The starting design is a nanobody set against a TfoX N-terminal domain-containing protein from Asticcacaulis. Both chains are numbered sequentially, without an antibody numbering scheme.

Target: MAYSDVTAMKVRDALGAVDISEKQMMGGLVFLINGNMTVSIKTLKTGVEQFMFRPGKDREDEALTIPGTRPMIHGGRRMTGFLFIDADDCDDVAFTQLLTMSRGFALLLPPK

Starting nanobody: QVQLVESGGGLVQAGGSLRLSCAASGRTSGIEQIGWFRQAPGKEREIVGAIYFDDGSKYYADSVRGRVTISRDYAQNTVYLQMNSLKPEDTAVYYCAAFQLRTDPRTGARKYYIYWGQGTQVTVSS

Structure prediction before any mutation:
């Protein structure tokens, strides 16, 4: 399994007692609020831990001002609303900001 | 413990404008955002837009983007939805919802509460 148990616990604690589910996907762990992807964690083959956050398209540009964040690119196209950051670049302030944005966005979506 | 009262709905001609209000009262500390939702007959409730209380950022659904503006009056504890260039497809009952995070001081457990208003009807005639 390619994710850190310590990092998973940090995410669980930060999300709190909302209706969270977890799925092991693509070699990492995805956290969902009411079935909507909110944040995921993965340890790459290089040993680098990586977060993916979902602030949503309206807050993506704000989130990308945080150093170390990168847009998600798929098939040469920017996938709006998602971004990556390595855990080493994601201090507690950045983590709290990105998680707050992602949680707030997920709560607006209909349950899946 | 949070009460939300929507107002400002009514009948309006296509192309017209309408401003909805969502007044929040009661135990409002810990509200992190207020969202506007709508439900047309025979359809599922859908997000219209939201305002995030941390920095005042807004979200707008694609179906209304460019035609609506959300604003907040801190003194009156009220969130507004300004709708312009209204279309018959905008006909729906509009609801506001408050998303509140509370932390139990004894255990540290955190729980989200969602409070809904009763809704206000908007009817757009052609």
């Amino acid at each position: 399994m390619a994710y850190s148990d310590v990092t998973a616990m940090k995410v669980r604690d930060a999300l709190g007692a909302v209706d969270i589910s977890e799925k092991q996907m693509m070699g990492g762990l995805v956290f969902l609020i009411n079935g909507n992807m909110t944040v995921s964690i993965k340890t790459l083959k290089t040993g680098v831990e990586q977060f993916m956050f979902r602030p949503g398209k309206d807050r993506e540009d704000e989130a990308l001002t945080i150093p170390g964040t990168r847009p998600m690119i798929h098939g040469g196209r920017r996938m709006t609303g998602f971004l990556f950051i390595d855990a080493d670049d994601c201090d507690d302030v950045a983590f709290t900001q990105l998680l707050t944005m992602s949680r707030g966005f997920a709560l607006l979506l209909p349950p899946k | 413990q949070v009460q939300l009262v929507e107002s400002g709905g009514g009948l309006v001609q296509a192309g017209g404008s309408l401003r909805l209000s969502c007044a929040a009262s009661g135990r409002t500390s810990g509200i992190e955002q207020i969202g506007w939702f709508r439900q047309a007959p025979g359809k599922e409730r859908e997000i219209v837009g939201a305002i995030y209380f941390d920095d005042g950022s807004k979200y707008y659904a694609d179906s209304v983007r460019g035609r609506v503006t959300i604003s907040r009056d801190y003194a009156q504890n009220t969130v507004y939805l300004q709708m312009n260039s209204l279309k018959p497809e905008d006909t729906a009952v509009y609801y506001c919802a408050a998303f509140q995070l509370r932390t139990d001081p004894r255990t540290g457990a955190r729980k989200y509460y969602i409070y809904w208003g009763q809704g206000t009807q908007v009817t757009v005639s052609s």

The nanobody covers the target helix carrying R103, G104, F105, L107 and L108, using Q33, I47, A50, Y52, Y59, F99 and Y112, while its E32 forms a salt bridge with target R103. CDR2 and nearby framework residues meet target K57, D58, R59 and E62, and CDR3 reaches the stretch from target D13 to V18. All structures and effects on binding here come from computation, with nothing measured. Each candidate is compared with the parent sequence, the best design up to that point.

Problem: Does R110W hurt binding?

Solution: Yes, predicted binding drops sharply. In CDR3, R110 hydrogen bonds to the backbone of target D13 and A14. Tryptophan probably cannot reproduce those bonds, though the candidate has no reliable pose to confirm this.

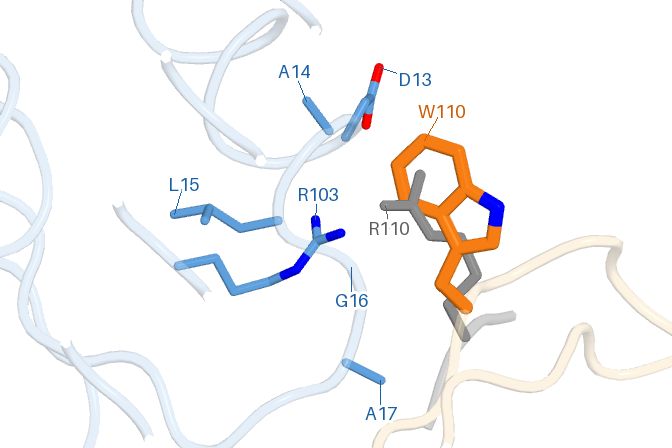
R110W on the parent's pose near target D13 to A17 and R103, with the old side chain gray, the new one orange and target residues blue. Dashes in these pictures mark polar contacts in a single prediction; the text goes by what most predictions agree on, which may be fewer bonds.

Problem: What is S57N+Y112W likely to do to binding?

Solution: Likely diminish it. In CDR2, S57 hydrogen bonds to target E62, while Y112 in CDR3 rests against target V18, R103 and L107. Both replacements are bulkier and may crowd their sites, but the pose is uncertain and neither can be singled out.

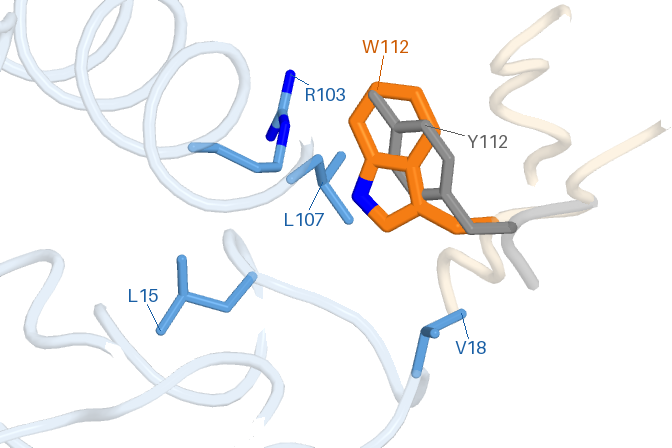
Y112W beside target L15, V18, R103 and L107.

Problem: Is E32D bad news for binding?

Solution: Yes, predicted binding suffers badly, and no dependable pose emerges. Aspartate keeps the charge of this CDR1 residue but is one carbon shorter, which suggests that the salt bridge to target R103 needs glutamate's reach.

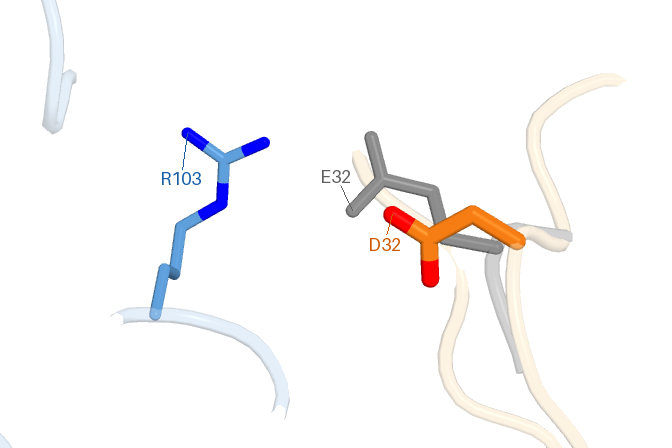
E32D on the parent's pose, beside target R103.

Problem: Does F99M make the nanobody bind better?

Solution: No, it is predicted to bind far worse. F99 in CDR3 lies against target L107 and L108. Flexible methionine may cover these leucines less well than a flat ring, although its placement is unresolved.

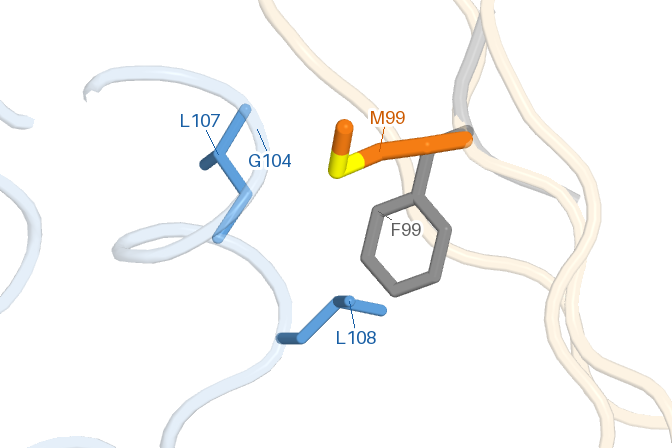
F99M beside target G104, L107 and L108.

Problem: Does Y52L+Y112P hurt binding?

Solution: Yes, heavily, in the prediction. Y52 in CDR2 packs against target R59, G104 and L108, and Y112 also leans on the helix. Two rings disappear and proline constrains the CDR3 backbone. Any of this could matter, and no trustworthy pose settles it.

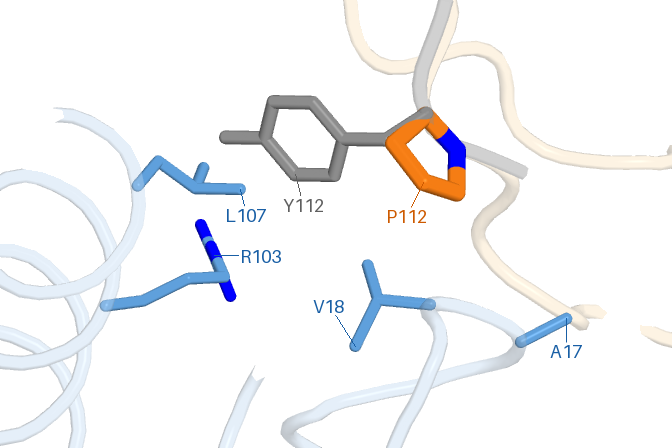
Y112P on the parent's pose, near target A17, V18, R103 and L107.

Problem: What is K111R likely to do to binding?

Solution: Likely enhance it. K111 in CDR3 only grazes target A17, whereas arginine packs against target V18. Its longer, flat-ended side chain seems to offer more surface with the same charge. This candidate becomes the parent sequence.

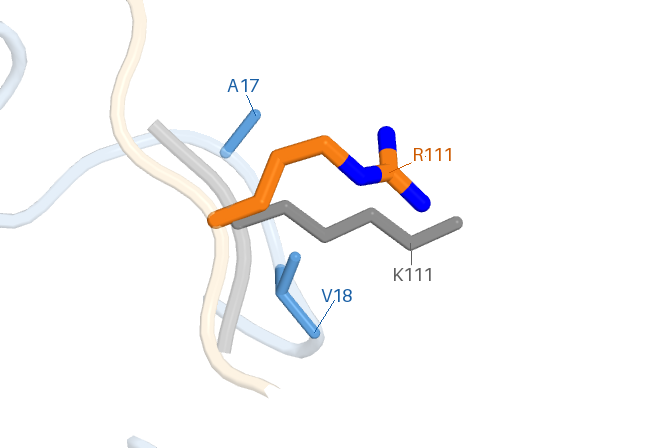
K111R beside target A17 and V18.

Problem: Is K58T+R110P bad news for binding?

Solution: Yes, computed binding suffers. Either residue at CDR2 position 58 merely brushes target D58. Proline at 110 trades arginine's hydrogen bond to target A14 for a backbone bond to A17, and the nanobody's Y112 replaces R111 against target V18. The two changes' shares are unclear.

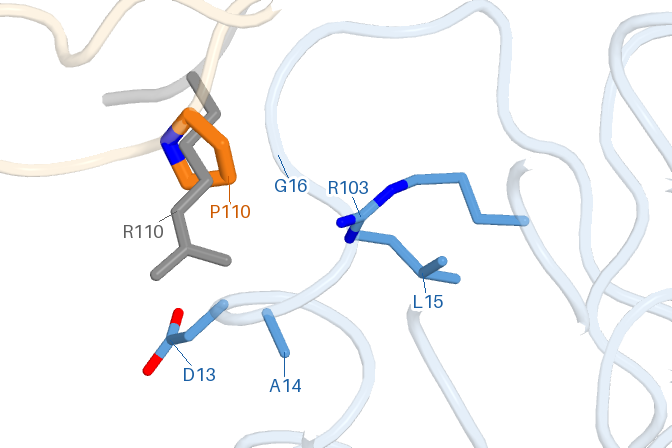
R110P near target D13 to G16 and R103.

Problem: Does D55S+I114T make the nanobody bind better?

Solution: Yes, predicted binding goes up. D55 in CDR2 forms a salt bridge with target R59 but sits near the like-charged E62. Neutral serine hydrogen bonds to both, and framework F37 now meets target L108. CDR3 position 114 makes no lasting contact either way, so relief of repulsion is a plausible, unisolated cause. Both changes carry forward.

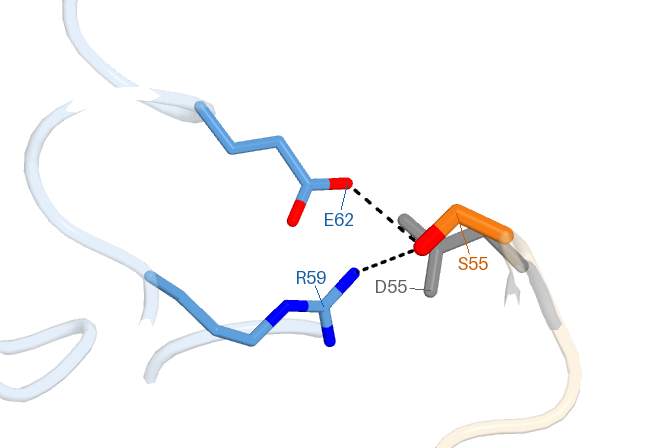
D55S beside target R59 and E62.

Problem: Does Y112V hurt binding?

Solution: No, it is predicted to help greatly. Tyrosine lies against target R103 and L107. Valine instead packs on target G16 and A17 and bonds backbone to backbone with G16, while the nanobody's L101 takes up contact with R103. A compact side chain apparently lets CDR3 settle against the target loop. The change joins the parent sequence.

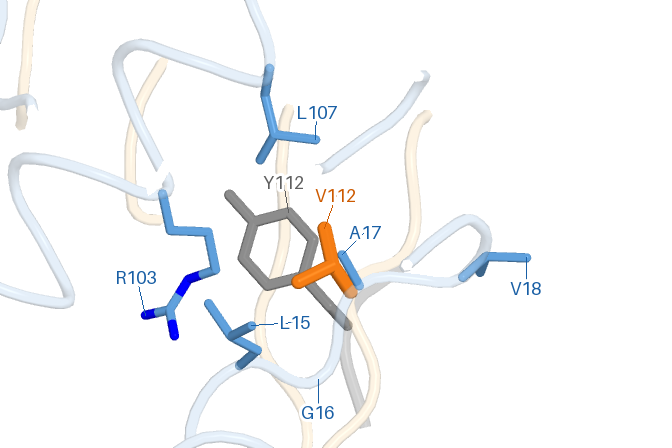
Y112V near target L15 to V18, R103 and L107.

Problem: What is L101N+D104N likely to do to binding?

Solution: Likely diminish it. In CDR3, asparagine at 101 keeps little of leucine's contact with target R103, and position 104 has no consistent partner before or after. The nanobody also loses V112's packing on target G16 and Y60's backbone bond to target D58.

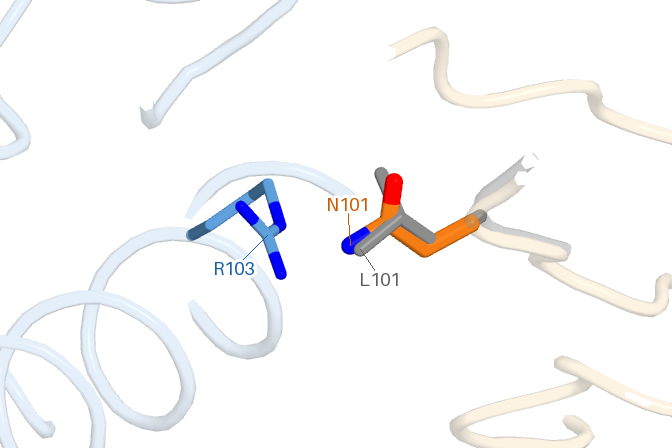
L101N beside target R103.

Problem: Is L101N alone bad news for binding?

Solution: Yes, predicted binding suffers even without D104N. Short, polar asparagine hardly reaches target R103, and V112 slips from target G16 and A17 to V18, losing its backbone bond. Leucine probably both covers the arginine's hydrocarbon stem and steadies CDR3.

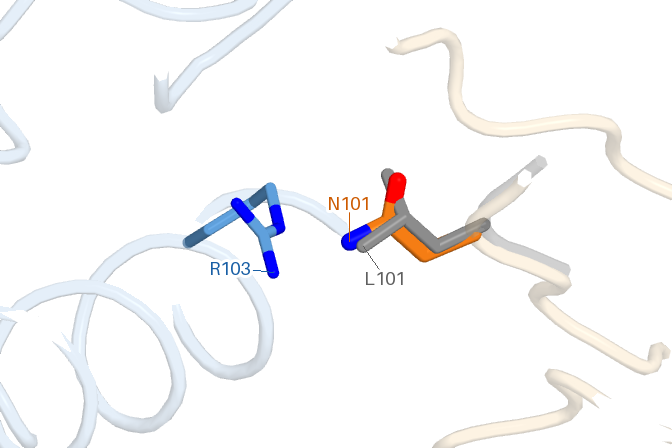
L101N as a single change, beside target R103.

Problem: Does Y52S make the nanobody bind better?

Solution: No, it binds far worse in the model. Serine retains none of tyrosine's packing on target R59, G104 and L108. The pose shifts and V112 leaves the target loop, suggesting that the ring anchors the wider arrangement.

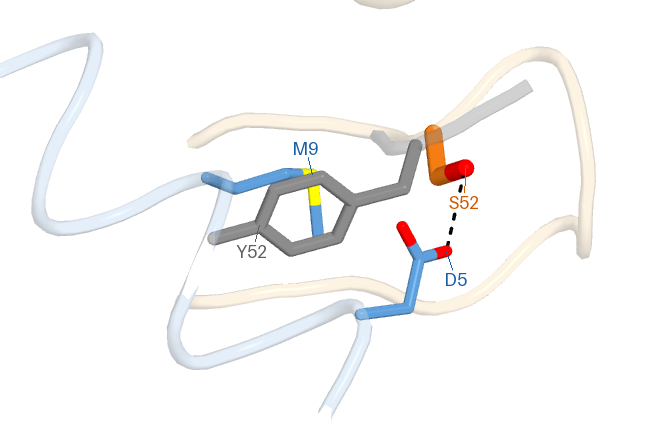
Y52S with the parent laid onto the candidate's pose, near target D5 and M9.

Problem: Does K58T alone hurt binding?

Solution: Yes, predicted binding falls steeply and the nanobody adopts a different pose. Lysine only skims target D58, and threonine makes no stable contact. Lost charge attraction may contribute, but the contacts do not explain so large an effect.

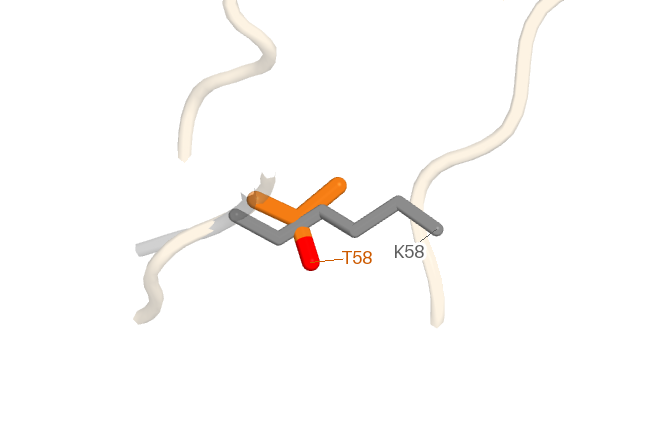
K58T with the parent laid onto the candidate's pose, with no target residue close enough to draw.

Problem: What is V112L likely to do to binding?

Solution: Likely diminish it. Leucine touches target A17 and L107 but gives up the packing and backbone bond with G16, and L101 loses target R103. One extra carbon seems enough to disturb the close fit.

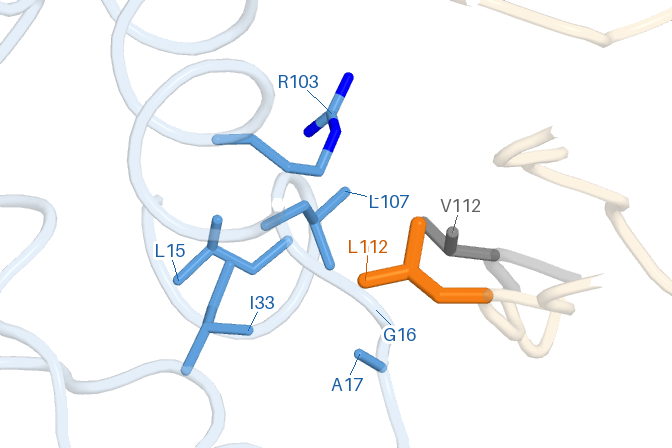
V112L near target L15 to A17, I33, R103 and L107.

Problem: Is S57N+L101W bad news for binding?

Solution: Yes, predicted binding suffers greatly. Asparagine keeps the hydrogen bond to target E62 but loses the packing on R59, while tryptophan reaches target V18 as well as R103. Elsewhere, Y52 loses target G104, S55 its bond to target E62, and V112 its bond to target G16. Added bulk at either site may displace these neighbours.

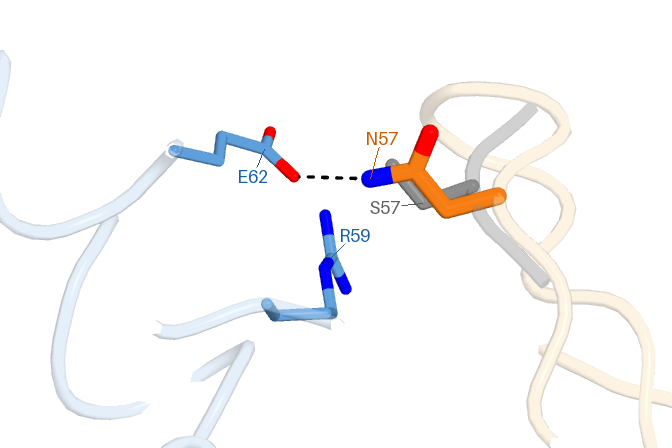
S57N beside target R59 and E62.

Problem: Does E32F+R111K make the nanobody bind better?

Solution: No, it is predicted to bind worse. Phenylalanine swaps the salt bridge with target R103 for packing on L107, and either residue at 111 touches the target loop only lightly. Earlier single changes favor both E32 and R111, so each may contribute.

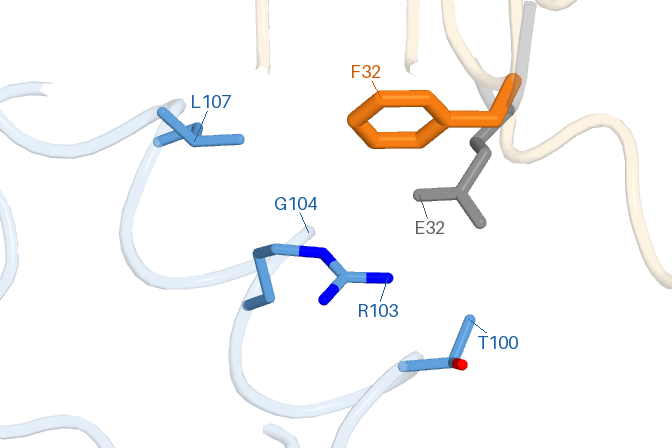
E32F near target T100, R103, G104 and L107.

The best design overall carries D55S+K111R+Y112V+I114T. It has a confidently modelled interface and is predicted to bind far better than the start.

Final nanobody: QVQLVESGGGLVQAGGSLRLSCAASGRTSGIEQIGWFRQAPGKEREIVGAIYFDSGSKYYADSVRGRVTISRDYAQNTVYLQMNSLKPEDTAVYYCAAFQLRTDPRTGARRVYTYWGQGTQVTVSS

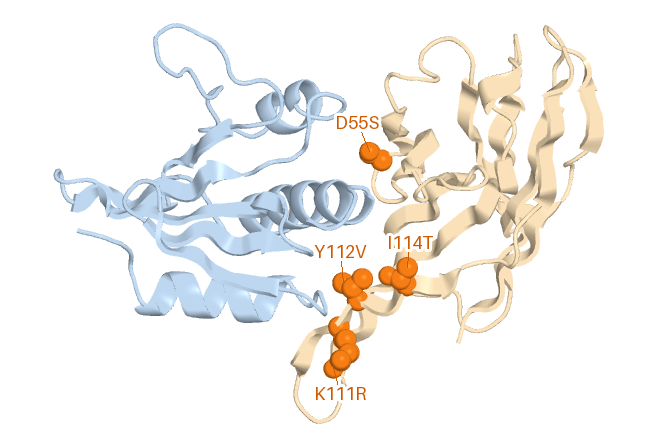
The final complex, with the target pale blue, the nanobody pale orange and the changed side chains as orange spheres.

For this target, the predictions favor covering the helix around G104, L107 and L108 with aromatic rings at nanobody positions 52 and 99, flanked by F37, I47, A50 and Y59. Target R103 is best served by a full-length glutamate at 32 and a leucine at 101. Beside target R59 and E62, the preferred design keeps D54 for the salt bridge and places small, neutral serines at 55 and 57, though neither serine was tested in isolation. At the target loop from G16 to V18, compact valine at 112 permits a backbone hydrogen bond, with arginines preferred at 110 and 111.

The predictions argue against shortening E32, removing the rings at 52 or 99, making 101 polar, or adding bulk at 110 or 112. They also favor keeping K58, whose slight contact gives little warning of how much replacing it costs.